User: How does this antibody Fv sit on its target, an HTH cro/C1-type domain-containing protein from Burkholderiales?

Target: MKNADDTAEYIKNANKMLDAVIAKLGLKNDAALSRRLEVAPPVISKIRHGRLRVGASILISLHETSNFSIAELKSFF

Starting design: VH: EVQLLESGGGLVRPGGSLRLSCAASEFTDDYLFQVWVRQAPGKGLEWVSAIMVPVNRTYYADSVKSRFTISRDNSKNTLYLQMNSLRAEDTAVYYCARFSYYRGRRSDLWGRGTLVTVSS VL: QSVLTQPPSVSAAPGQKVAVSCSGSSSNIGAYAVSWYQQLPGTAPKLLIYDDDERPSGIPDRFSGSKSGTSATLGITGLQTGDEADYYCGTRDNSLDLEVFGGGTRLTVL

Advisor: Every structure and outcome here is computed; none of these antibodies has been made or assayed. Numbering is sequential along each chain, with H: and L: marking the binder's heavy and light chains and target residues left unprefixed.

The heavy chain covers a helical surface. H:L32, H:F33 and H:Y101 lie against the patch formed by D19, A20 and A23, while H:M52, H:P54 and H:V55 cover F68 and F76. H:R57 pairs with E72, and H:D30 with K12. The light chain follows the stretch from K24 to K28, hydrogen bonding to its backbone and meeting K28 with aspartates.

User: What does the first trial, H:M52I/H:R103H, do?

Advisor: It is predicted to bind worse, so the start remains the parent. There, H:M52 touches A20 and F68, while H:R103 rests on N15 and hydrogen bonds to D19, R48 and H49. The shorter replacements may lack that reach, but the variant has no reliable pose to check.

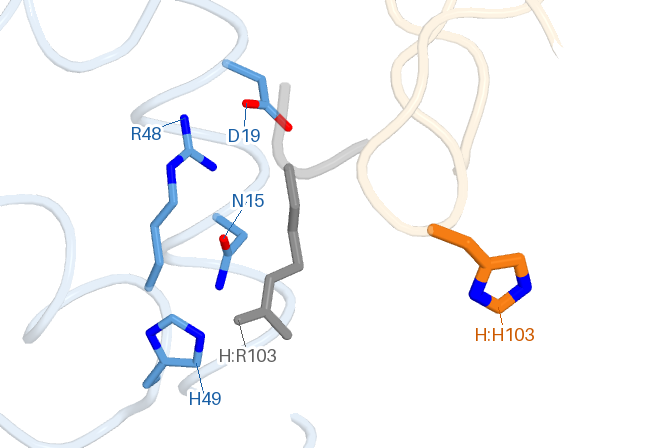
H:R103H is overlaid on the parent's pose, with the old side chain gray, the new one orange and target N15, D19, R48 and H49 blue. In every panel, a dashed line is a polar contact in that particular model; the text goes by what most predictions agree on, which may be fewer bonds.

User: And H:R103K/L:D52L?

Advisor: Predicted binding is worse. Lysine touches R48 without making arginine's hydrogen bonds, and leucine gives up the salt bridge to K28. Either loss could be responsible, and a new bridge from H:D29 to K12 apparently fails to compensate.

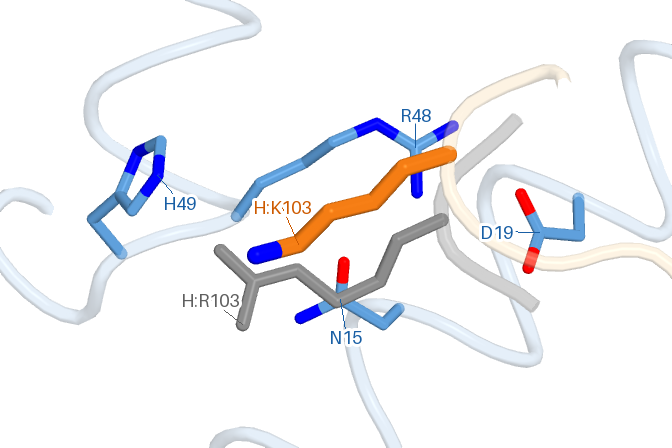
H:R103K is shown beside target N15, D19, R48 and H49.

User: What about H:V55K/H:R103S?

Advisor: This pair is predicted to bind far worse. Its placement is uncertain, but lysine would bring charge to where valine meets F68, E72 and F76, a largely aromatic patch. Serine probably cannot span arginine's contacts either.

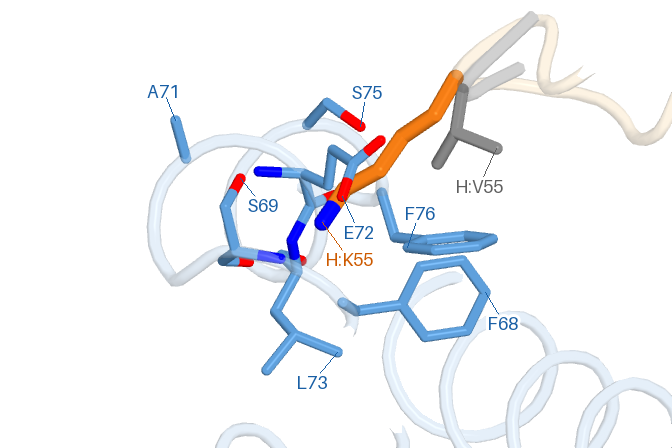
H:V55K is overlaid on the parent's pose near target F68, E72 and F76.

User: How does L:Y32N/L:R92L fare?

Advisor: It is expected to bind worse. Tyrosine's packing against L25 and G26 fades, and arginine's hydrogen bond to the K24 backbone, which a leucine side chain cannot donate, disappears. Both replacements only graze the target.

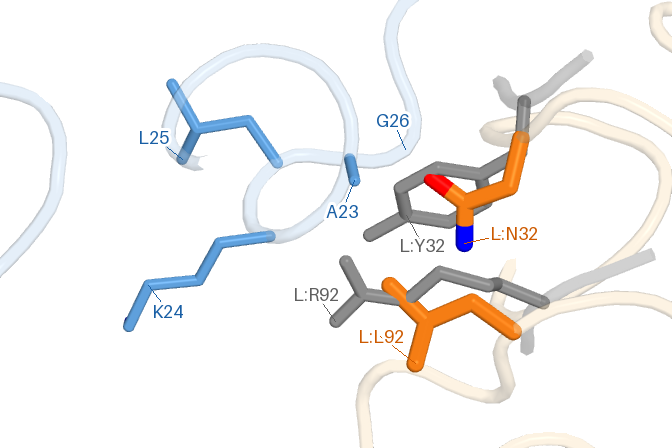
L:R92L and L:Y32N appear with target K24, L25 and G26.

User: What happens with H:D30N/L:A33V/L:D51Q?

Advisor: The variant is predicted to bind better and becomes the parent. L:V33 keeps alanine's backbone bond to G26 and contact with K28, while its extra bulk also rests against G26. L:Q51 hydrogen bonds to K28, where aspartate only packed. These gains may outweigh the lost salt bridges from H:D30 to K12 and L:D52 to K28, though no substitution is isolated.

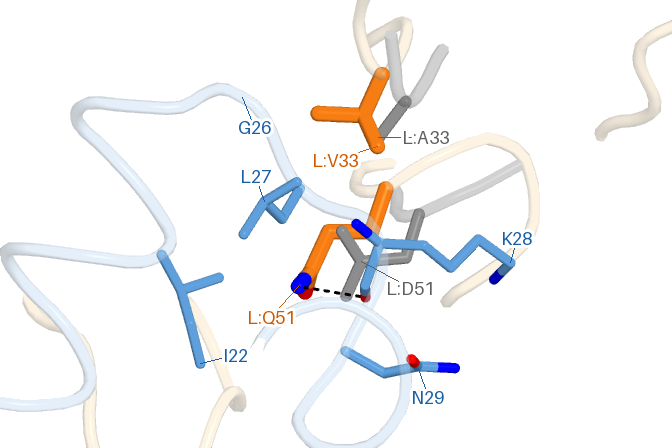
L:A33V and L:D51Q are shown by target G26, L27 and K28.

User: And H:D108A/L:Y32S?

Advisor: Predicted binding is better, and both carry forward. Where tyrosine leaned on L25, the small serine hydrogen bonds to its backbone and touches G26, plausibly a closer fit to this turn. Heavy position 108 has no lasting target contact before or after, so any effect is probably indirect. Elsewhere, H:F33 and H:M52 gain contact with K24, while H:R103 loses its bonds to D19 and R48.

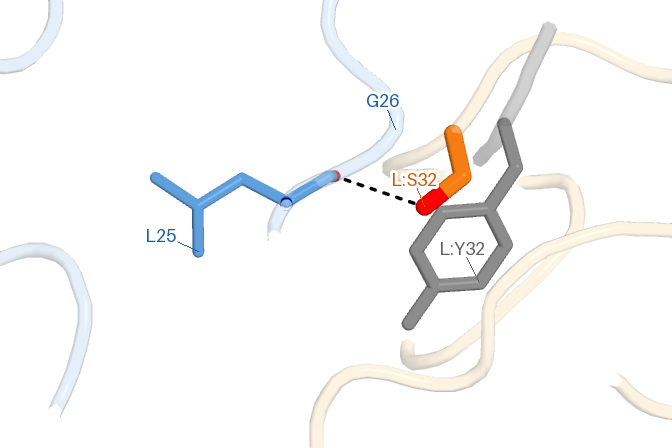
L:Y32S is shown beside target L25 and G26.

User: What comes of H:D29K/L:S32R/L:V33G?

Advisor: It is predicted to bind far worse than the new parent. With no dependable pose, the causes are inferred. Lysine would turn H:D29's salt bridge with K16 into repulsion, arginine may not reproduce serine's bond to L25, and glycine removes the side chain lying against K28.

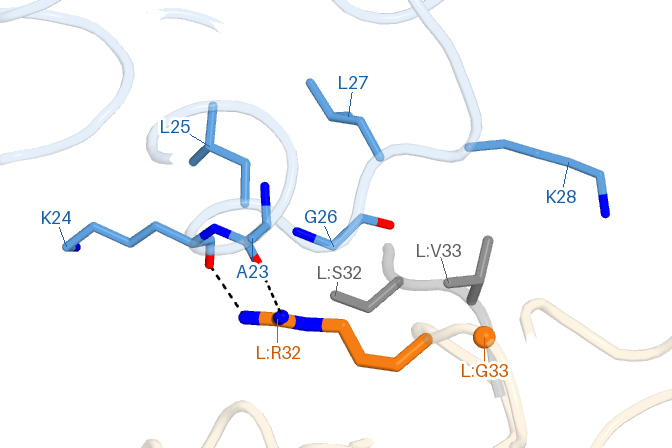
L:S32R and L:V33G appear with target L25, G26 and K28.

User: How about H:V55E/H:R103F/H:R106S?

Advisor: Worse binding is predicted. Glutamate hydrogen bonds to S75 but leaves F68 and F76 and sits against the like-charged E72. Serine loses H:R106's bonds to the I22 and L27 backbones. Phenylalanine finds no stable partner, though H:R103 only brushes D19 in this parent.

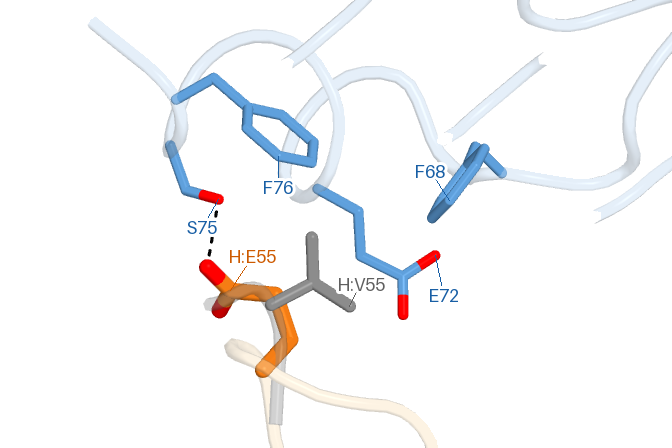
H:V55E is shown among target F68, E72, S75 and F76.

User: And H:Y101P/L:V33H?

Advisor: Modelled binding is far worse, and the variant cannot be placed reliably. Proline removes the ring covering D19, I22 and A23 and may distort the loop. Histidine may fit poorly in valine's place beside G26 and K28.

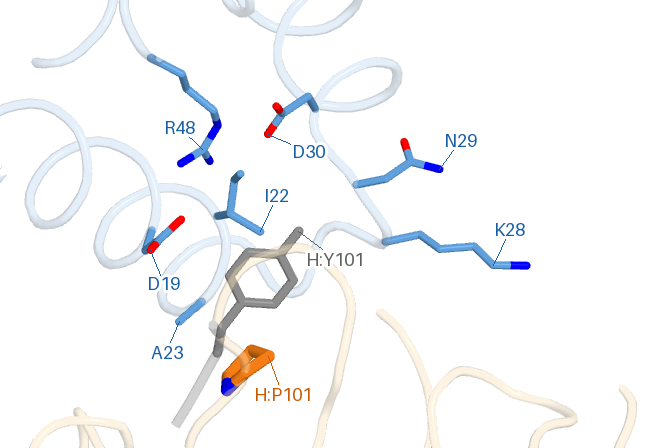
H:Y101P appears near target D19, I22 and A23.

User: What does H:D29N/H:Y101V give?

Advisor: It is predicted to bind worse. Neutral asparagine forfeits the salt bridge to K16. Valine still touches D19, I22 and A23 but offers less surface than tyrosine, so either substitution could carry the cost.

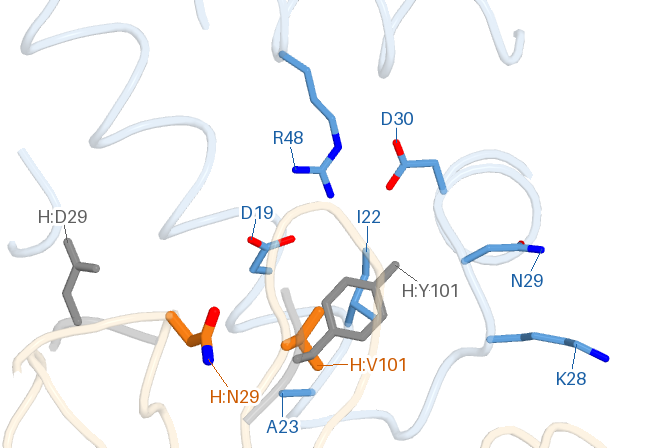
H:Y101V and H:D29N are shown with target D19, I22 and A23.

User: What about H:V55S/L:V33L/L:N94D?

Advisor: The prediction is far worse binding. Serine trades valine's contacts with F68 and F76 for a hydrogen bond to E72. Aspartate pairs with R36 but abandons asparagine's packing and backbone bond at L25. Leucine keeps the G26 bond and adds packing on G26 and L27, while H:R106 lets go of I22 and L27. The new contacts seem a poor exchange for aromatic cover and backbone bonds.

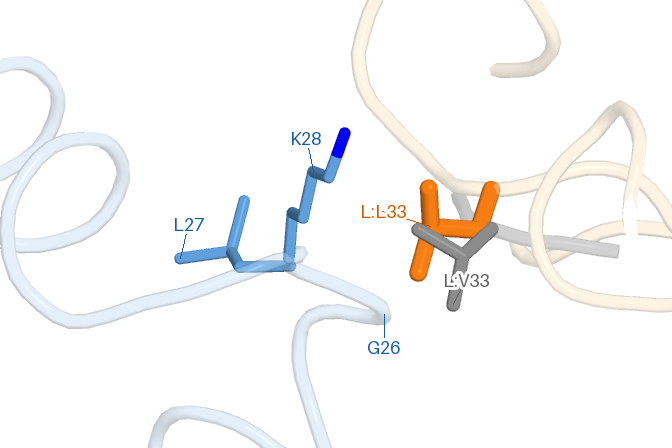
L:V33L is shown against target G26, L27 and K28.

User: How does H:R57I/L:R92V compare?

Advisor: It is expected to bind worse. Isoleucine removes a close approach of positive charges at K24 and touches F68 and E72, but sacrifices the E72 salt bridge and the N67 backbone bond. Valine loses L:R92's bond to the K24 backbone. Together, the arginines' polar contacts appear worth more than the relieved repulsion.

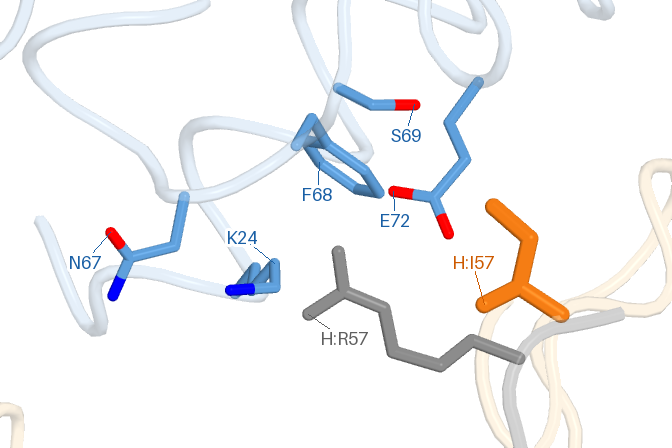
H:R57I appears with target K24, N67, F68 and E72.

User: And H:M52I/L:V33A?

Advisor: Computed binding is worse. Isoleucine keeps methionine's contact with F68 but not K24. Alanine retains the G26 backbone bond but no longer reaches K28. Thinner packing at either site could explain the result, even though L:D52 regains its K28 salt bridge.

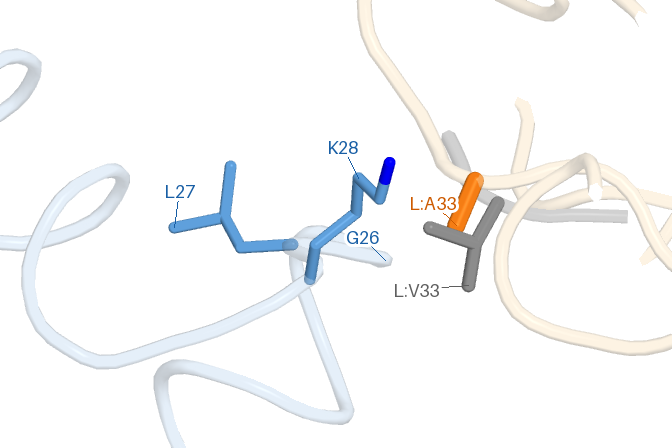
L:V33A is shown beside target G26, L27 and K28.

User: What happens with H:L32F/L:Q51D?

Advisor: This design is predicted to bind better and becomes the parent. The substituted residues' own contacts do not explain it: phenylalanine loses leucine's contact with A20, and the restored aspartate loses the K28 backbone bond. However, neighboring H:Y31 now settles onto A20 and A23, and H:R103 regains its backbone bond to D19, suggesting a helpful shift of the loops.

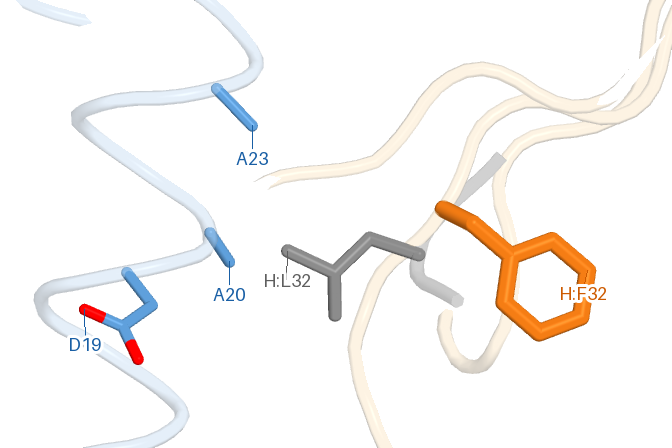
H:L32F appears with target D19, A20 and A23.

User: How about H:R57L/L:N94L?

Advisor: It is predicted to bind far worse. H:L57 touches F68 and E72 without arginine's salt bridge or N67 bond, and H:V55 slips off F68. L:L94 still touches L25 but loses the bond to its backbone. Packing alone seems unable to replace these polar links.

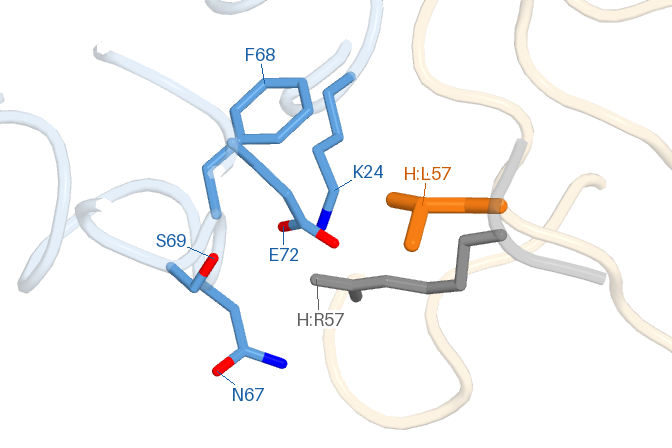
H:R57L is shown near target K24, N67, F68 and E72.

User: Which design comes out best overall?

Advisor: The one carrying H:D30N/H:L32F/H:D108A/L:Y32S/L:A33V, which is predicted to bind far better than the start and has a confidently modelled interface.

Final design: VH: EVQLLESGGGLVRPGGSLRLSCAASEFTDNYFFQVWVRQAPGKGLEWVSAIMVPVNRTYYADSVKSRFTISRDNSKNTLYLQMNSLRAEDTAVYYCARFSYYRGRRSALWGRGTLVTVSS VL: QSVLTQPPSVSAAPGQKVAVSCSGSSSNIGASVVSWYQQLPGTAPKLLIYDDDERPSGIPDRFSGSKSGTSATLGITGLQTGDEADYYCGTRDNSLDLEVFGGGTRLTVL

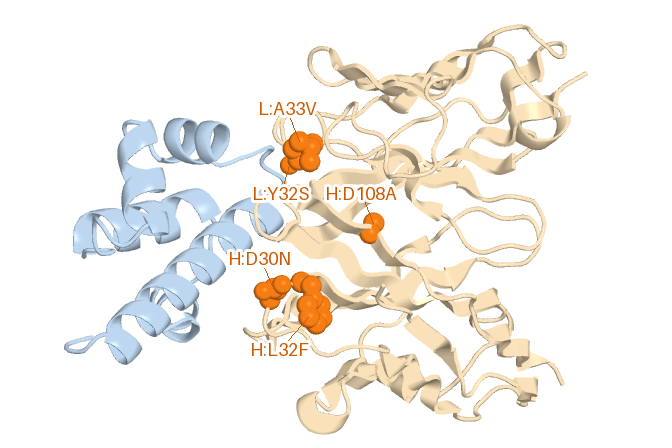
The final complex shows the target in pale blue and the binder in pale orange, with side chains that differ from the start as orange spheres.

User: What does this target want from a binder?

Advisor: The predictions favor hydrophobic cover on the helices and hydrogen bonds to exposed backbone. Every trial combines substitutions, so preferences at single positions remain inferences.

On the helices, they favor a compact nonpolar side chain like H:V55 against F68 and F76, flexible H:M52 along K24, and the aromatic rings of H:Y31 and H:Y101 over the D19 to A23 patch. Complementary charges flank that cover, with acidic H:D29 at K16 and basic H:R57 at E72.

From K24 to K28, they favor side chains that donate hydrogen bonds to the target backbone: L:R92 at K24, small L:S32 and L:N94 at L25, and H:R106 at L27. L:V33 bonds to G26 through its own backbone and seems suitably sized to rest on K28.

The predictions argue against polar or charged replacements for H:V55, aliphatic replacements for H:R57, L:R92 or L:N94, and removing H:D29's charge or H:Y101's ring. Every variant replacing H:R103 is also predicted to bind worse, although its contacts shift between parents. Not every salt bridge needs saving, since predicted binding improves in a trial that gives up bridges to K12 and K28.